User: My target is a DUF2218 domain-containing protein: MTTLSMHLPVTVDPDEFEEEVVTAVADRLRDEHGFERSPGSTGSDETEHRYQLTPDGAIVVVRRQDRLTVRLRELDVDARDLFTGVSSELEQRHDGLAVEID

My starting design is a 91-residue minibinder: NRPLEPGETPEERRERERRARRWRILHEAYRRYKRLMRADGGYPASPSRVVNDLALAAYDELVREGVPEEEIAERAGRRLFRILRARARAA

Computed backbone of the complex, before any changes:
């Protein structure tokens, strides 16, 4: 399973950064594959946040203090290709951000 | 102590927890620096690798000096403020 992982710089607000990452992923899923975020369907606990998509699938974010990881669930897309594009955008907007795709 | 991750050794968990503590301390230091800069009538420097690296260096220096962990956020915040204010005034 392909994951997008990064360590947060000390300068970012974690909640704002998470929303930025989810938005970047969701925008590519919409533009390239036709999936949309479903309003009001985020399930979460303190460390795991699920962002539901229409017609199916989810963006799942796990956040532990200074580490954020993103996975796609129940989607038939090339996650590595999608995450490569997201990584490039995030690195351009956040000087010094280290992003890994595994 | 938090549970081990799959395949993680106890040494790896201790390192992860140490990095997480350092991050929390320096994130607070950065927030303090911003408050000091605004109180001084200036604008905080844009987030950057330079600001992040200064924060990490301040942490390492304060640890080396034997500063108690609970004092590091305040002292690192003042150090960031001193350095970045001086750079802004020299411009």
């Amino acid at each position: 399973m392909t994951t997008l992982s990064m360590h947060l710089p000390v300068t970012v607000d974690p909640d704002e950064f998470e929303e930025e990452v989810v938005t970047a992923v969701a925008d590519r899923l919409r533009d390239e594959h036709g999936f949309e975020r479903s309003p009001g369907s985020t399930g979460s606990d303190e460390t795991e946040h699920r962002y539901q998509l229409t017609p199916d699938g989810a963006i799942v974010v796990v956040r532990r203090q200074d580490r954020l990881t993103v996975r796609l669930r129940e989607l038939d897309v090339d996650a590595r290709d999608l995450f490569t594009g997201v990584s490039s955008e995030l690195e351009q907007r956040h000087d010094g951000l280290a992003v890994e795709i595994d | 102590n938090r549970p081990l991750e799959p395949g993680e050794t106890p040494e790896e968990r201790r390192e992860r927890e140490r990095r997480a503590r350092r991050w929390r301390i320096l994130h607070e230091a950065y927030r303090r620096y911003k408050r000091l800069m605004r109180a001084d009538g200036g604008y905080p420097a844009s987030p950057s690798r330079v600001v992040n690296d200064l924060a990490l260096a301040a942490y390492d220096e304060l640890v080396r000096e034997g500063v108690p962990e609970e004092e590091i956020a305040e002292r690192a915040g003042r150090r960031l403020f001193r350095i970045l204010r001086a750079r802004a005034r020299a411009a």

How does it sit?

Model: The structures and effects described here are a model's predictions, plausible but unverified by measurement. Binder residues Trp23, Leu26, His27 and Tyr30 in helix 1, Pro47 in a loop, and Val51 and Asn52 in helix 2 gather around the target's Leu8 to Pro14 loop. Binder Glu5 pairs with target Arg64, and binder Arg49 meets target Asp95 and Gly96.

User: Does mutating the binder with Arg2Ser and Leu26Ala do anything to binding?

Model: Yes, it greatly strengthens predicted binding, making this the current lead. Loop position 2 gives up a faint contact with target Gln65. Ala26 still touches target Val10, and binder Asn52 and Leu56 now pack there too. The smaller side chain may let helix 2 close in, though neither mutation is tested alone.

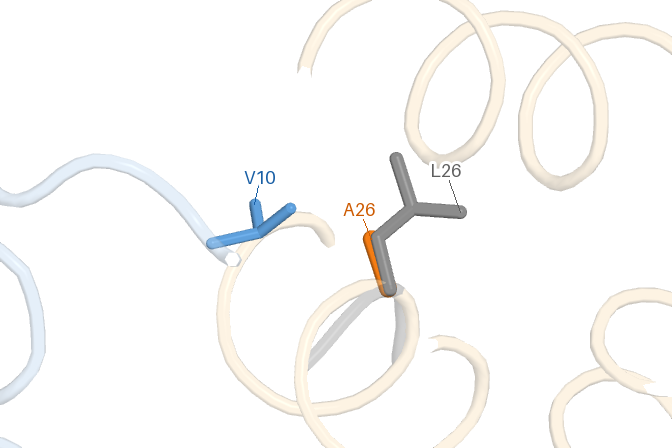
Leu26Ala beside target Val10, with the old side chain gray, the new one orange and the target blue. Only one of the repeated predictions is pictured each time, with dashes for its possible hydrogen bonds; only those that persist from model to model count as bonds in the text.

User: After Trp23Ser and Tyr30Lys, how well does it bind?

Model: Probably far less well, with no reliable placement on the target. Trp23 hydrogen-bonds to the target loop's backbone and lies against target Leu8, Pro9, Val10, Pro14 and Asp66, while Tyr30 covers target Thr11. A small serine and a flexible, charged lysine presumably cannot replace those broad rings.

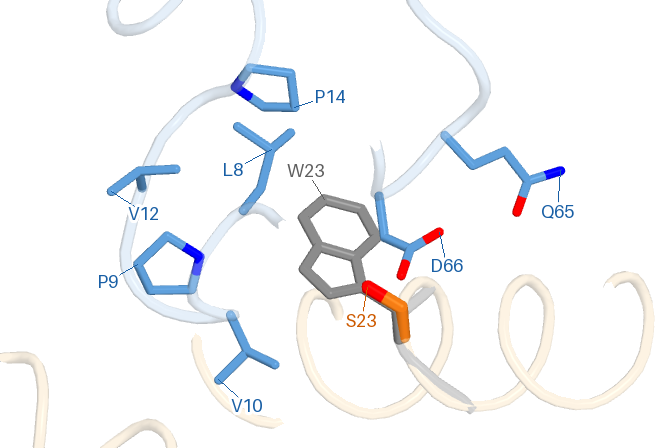
Trp23Ser overlaid on the earlier pose, near target Leu8, Val10 and Pro14.

User: Would Ala20Glu help or hurt?

Model: It is predicted to help, and this mutant becomes the current lead. Glu20, in helix 1, keeps the contact with target Gln65, which binder Trp23 and Arg24 now join, and Tyr30 reaches target Val10. The added packing may outweigh placing a negative charge near target Asp66.

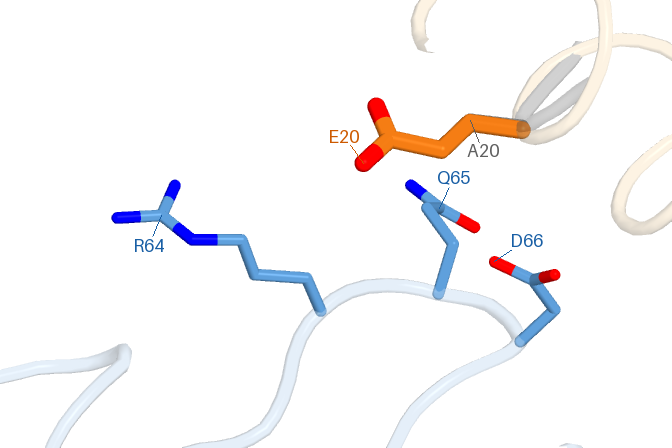
Ala20Glu with target Arg64, Gln65 and Asp66.

User: What is the net effect of Tyr30His with Asn52Ser?

Model: A large loss in predicted binding. His30 keeps target Thr11 but leaves Val10, while Ser52 loses asparagine's packing against target Pro9 and its hydrogen bond to the Val10 backbone. Binder Trp23, Arg24 and Pro47 also shed contacts, suggesting that the shorter pair loosens the wider interface.

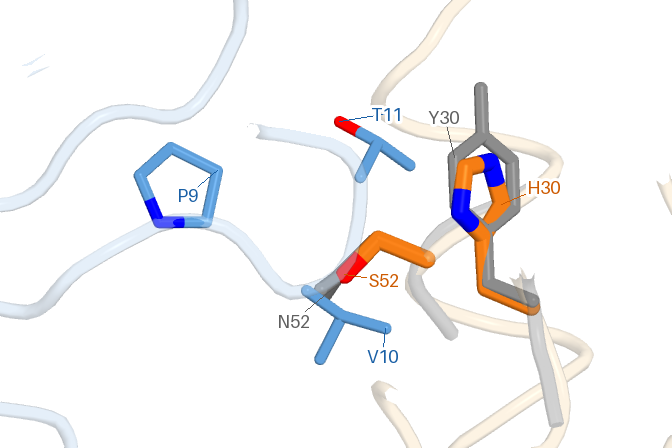
Asn52Ser and Tyr30His with target Pro9, Val10 and Thr11.

User: Does the Asn52Met mutant bind more tightly than the current lead?

Model: No, modelled binding is much weaker, and no convincing complex emerges. Methionine cannot donate asparagine's hydrogen bond, and its longer side chain may not fit beside target Pro9 and Val10.

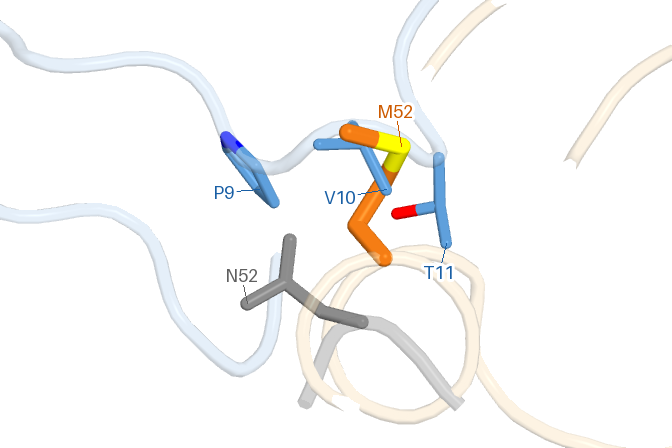
Asn52Met overlaid on the earlier pose, near target Pro9, Val10 and Thr11.

User: Before I order Glu20His with Tyr30Phe, does the pair hurt binding?

Model: Yes, predicted binding suffers badly. His20 removes the like charge beside target Asp66 and hydrogen-bonds to its backbone, and binder Arg16 and His27 gain contacts. However, Phe30, lacking the hydroxyl, leaves target Val10, Trp23 leaves target Pro14, and Glu5's salt bridge breaks. Those losses apparently dominate.

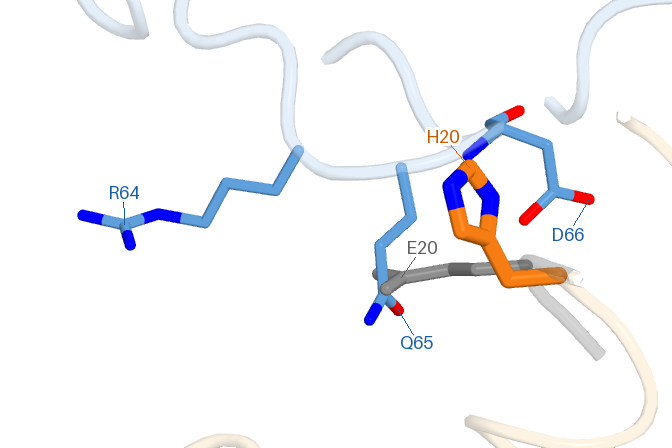
Glu20His with target Arg64, Gln65 and Asp66.

User: Does Glu5Gln with Trp23Gln affect binding at all?

Model: Yes, it sharply weakens computed binding and leaves the binder's position uncertain. Gln5, in a loop, lacks the charge that pairs with target Arg64, and Gln23 lacks tryptophan's wide nonpolar face. Either or both could be responsible.

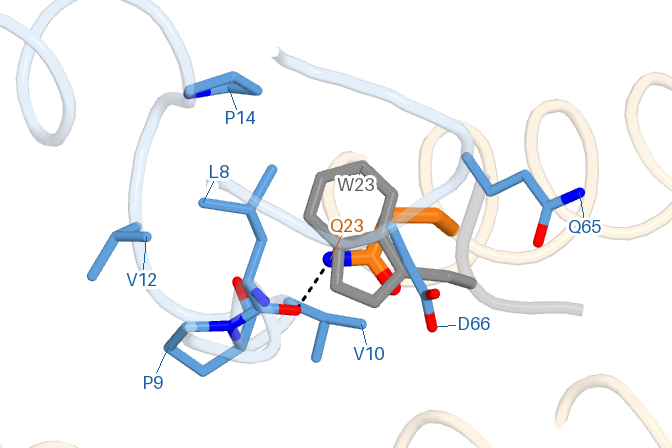
Trp23Gln with target Leu8, Val10, Pro14 and Asp66.

User: How well does it bind after Glu5Leu and His27Gln?

Model: Probably much less well. Gln27 keeps histidine's hydrogen bond to the target's Val10 backbone and adds one to Val12. But Leu5 cannot form a salt bridge with target Arg64, and binder Ala26 and Pro47 lose their packing, so the extra bond seems insufficient compensation.

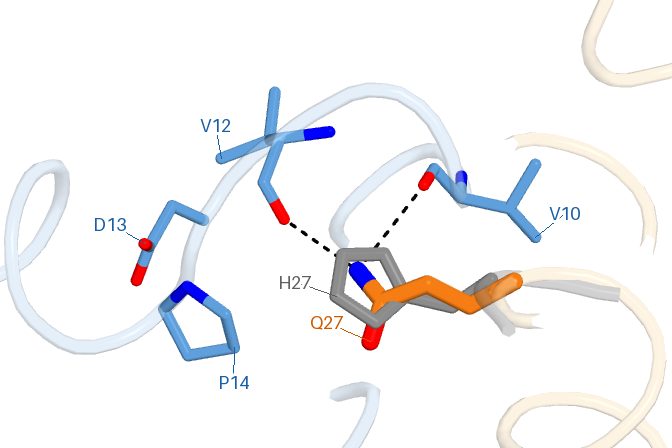
His27Gln with target Val10, Val12, Asp13 and Pro14.

User: Would Arg49Lys with Asn52Gly help or hurt?

Model: Neither, really, in the predictions, so the current lead stays. Lys49, in helix 2, keeps the hydrogen bond to target Asp95, which uses the binder's backbone. Gly52 loses the bond to target Val10 and only grazes the loop. Unless lysine compensates, that bond is dispensable, suggesting that methionine's problem here is bulk.

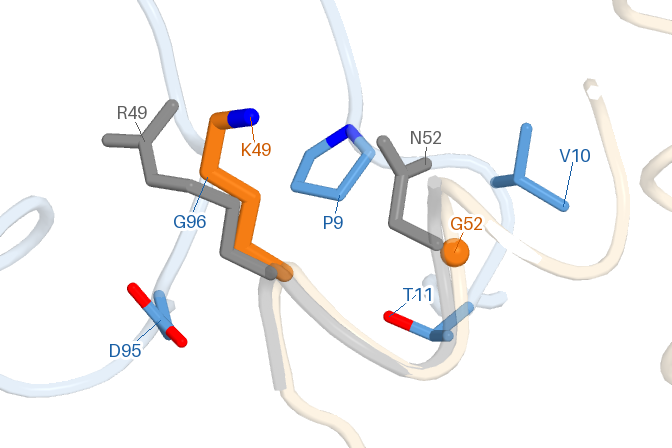
Arg49Lys and Asn52Gly with target Pro9, Val10, Asp95 and Gly96.

User: What is the net effect of Arg24Gln plus Ser48Tyr?

Model: A large predicted loss, with no dependable binding arrangement. In the current lead, Arg24 in helix 1 rests against target Gln65, and loop residue Ser48 brushes target Thr11 and Asp95. Glutamine may lose reach, or tyrosine may crowd the loop.

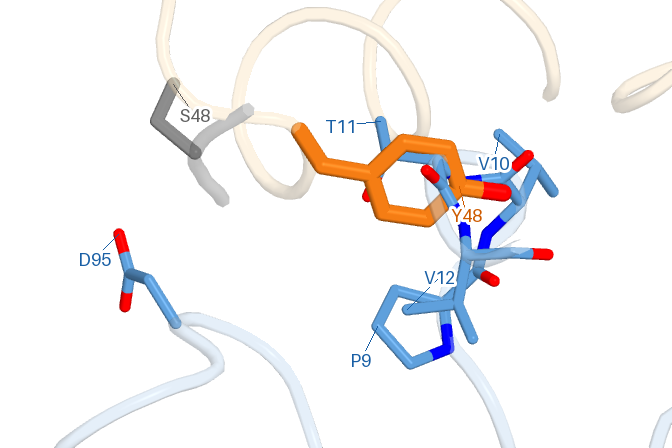
Ser48Tyr overlaid on the earlier pose, near target Thr11 and Asp95.

User: Does the mutant with His27Trp and Pro47Thr bind more tightly?

Model: No, binding is expected to be weaker. Trp27 lies against target Val10 and Pro14, and its hydrogen bond moves from the Val10 backbone to Val12. Thr47 trades proline's packing against target Thr11 for a hydrogen bond to Asp95. Either exchange could carry the cost.

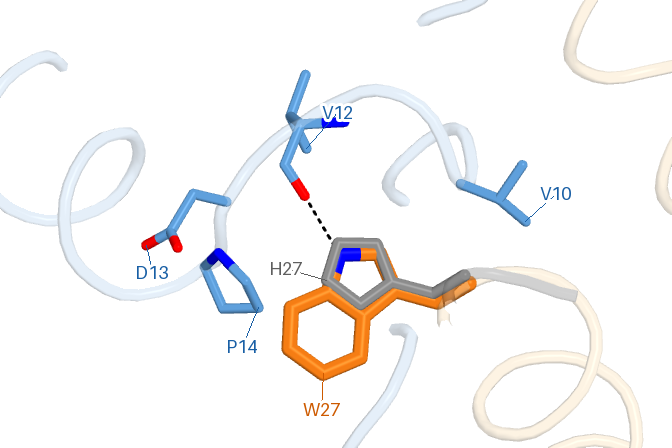
His27Trp with target Val10, Val12 and Pro14.

User: Before Ser48Tyr alone goes on the order sheet, does it hurt?

Model: Yes, modelled binding suffers greatly even with Arg24 intact. The ring only skims target Thr11, and neighbouring binder Arg49 loses its backbone hydrogen bond to target Asp95. The added bulk plausibly displaces this stretch of the binder.

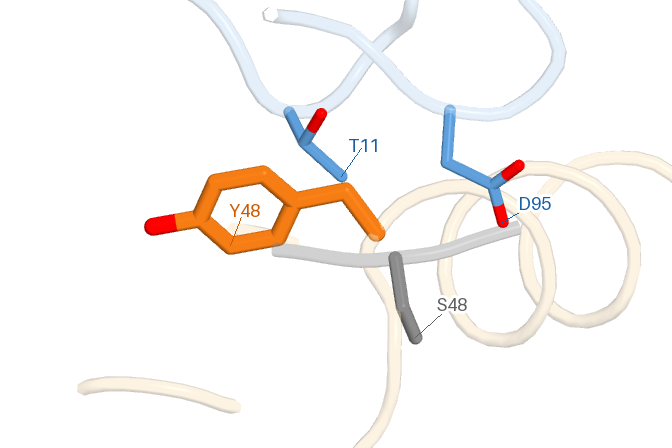
Ser48Tyr with target Thr11 and Asp95.

User: Do Glu5Lys and Trp23Met together do anything to binding?

Model: Yes, they greatly weaken it in the model, which finds no trustworthy fit. Lys5 would put a positive charge near target Arg64. Met23 is hydrophobic but offers neither a flat ring nor tryptophan's hydrogen bond to the target's Leu8 backbone. Their separate shares are unknown.

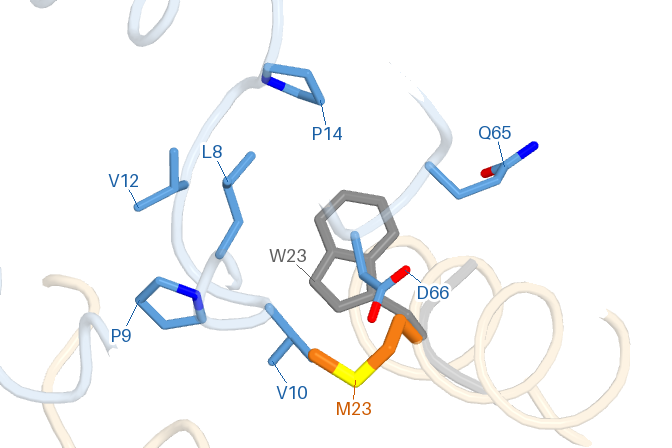
Trp23Met overlaid on the earlier pose, near target Leu8, Val10 and Pro14.

User: After Glu5Asp, how well does it bind?

Model: Probably about as well as before, so the current lead keeps Glu5. Aspartate preserves the salt bridge with target Arg64, although Tyr30 slips off target Val10. Charge seems to matter more than length here.

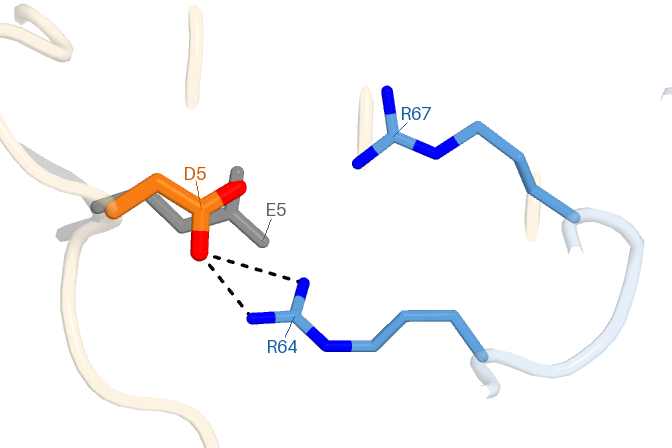
Glu5Asp with target Arg64 and Arg67.

User: Would Pro47Ser help or hurt the interaction?

Model: It is predicted to hurt. Like threonine, serine hydrogen-bonds to target Asp95 and gives up the packing against Thr11. Proline's nonpolar ring, and perhaps the stiffness it lends the loop, appears more useful than that polar contact.

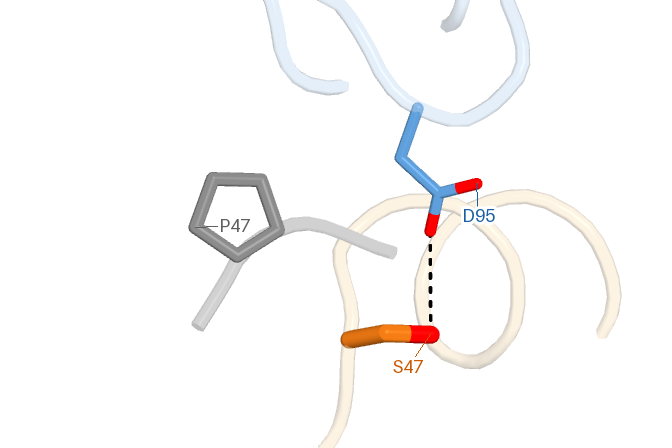
Pro47Ser near target Asp95, with the old binder overlaid on the new pose.

User: What is the net effect of Arg19Tyr with Asn52Val?

Model: A large loss in computed binding, without a credible docked structure. Tyr19, in helix 1, cannot make arginine's salt bridge to target Asp66, and branched Val52 may fit poorly against target Pro9 and Val10. Neither mutation can be singled out.

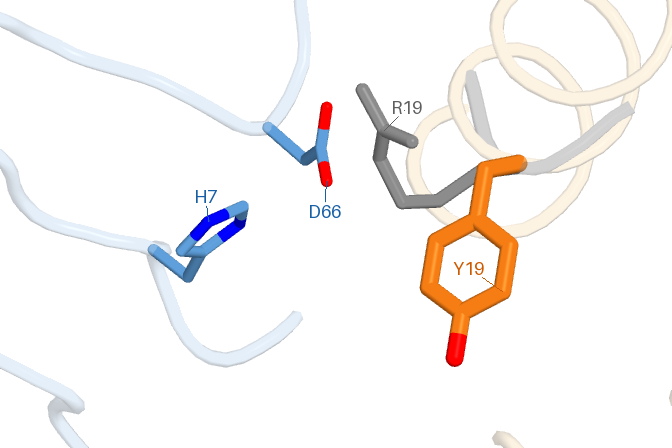
Arg19Tyr overlaid on the earlier pose, near target His7 and Asp66.

User: Does the Tyr30Leu mutant bind more tightly than the current lead?

Model: No, predicted binding is weaker. Leucine still touches target Val10 and Thr11, though binder Arg49 loses contact with target Gly96. The contacts do not clearly explain the drop.

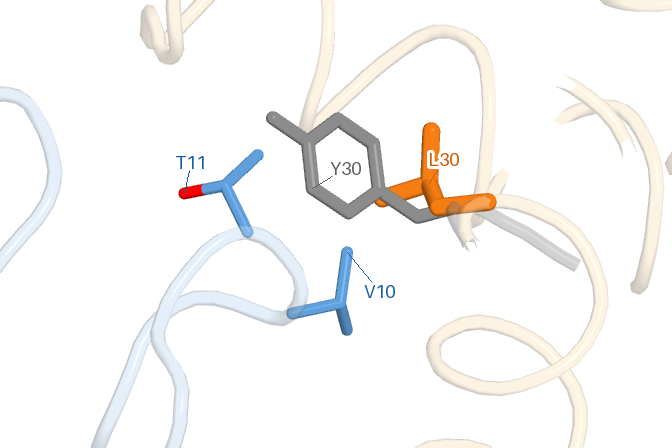
Tyr30Leu with target Val10 and Thr11.

User: Which design comes out best overall?

Model: The one carrying Arg2Ser, Ala20Glu and Leu26Ala, which has a confidently modelled interface and is predicted to bind far better than the start: NSPLEPGETPEERRERERRERRWRIAHEAYRRYKRLMRADGGYPASPSRVVNDLALAAYDELVREGVPEEEIAERAGRRLFRILRARARAA

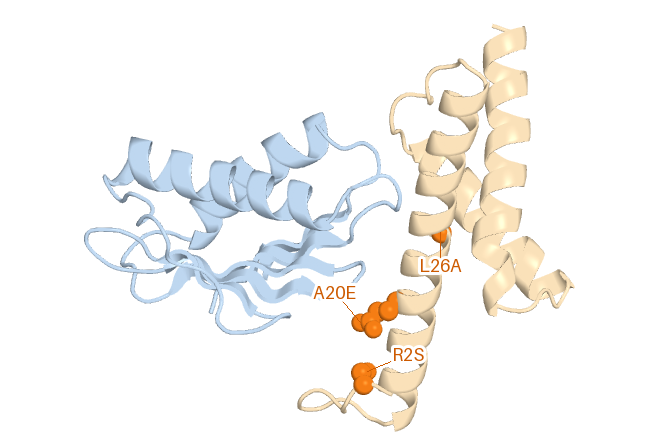
The final complex, with the target pale blue, the binder pale orange and the side chains changed from the start as orange spheres.

User: What does this target want from a binder?

Model: The predictions favor close packing around target Val10 and Thr11, with hydrogen bonds to that loop's backbone. On the binder, that means a broad aromatic donor in Trp23, a compact donor in His27, tyrosine at 30, proline at 47, and nonpolar support from small Ala26, Val51 and Leu56. Trp23, Ala26 and His27 are judged only from paired mutations.

Around that core, they favor an acidic residue at 5 for target Arg64, Arg19 for target Asp66, Glu20 beside target Gln65, and arginine or lysine at 49 with its backbone bonded to target Asp95. They disfavor bulk at 48 or 52, small polar replacements for Pro47, and trading established packing for an extra hydrogen bond.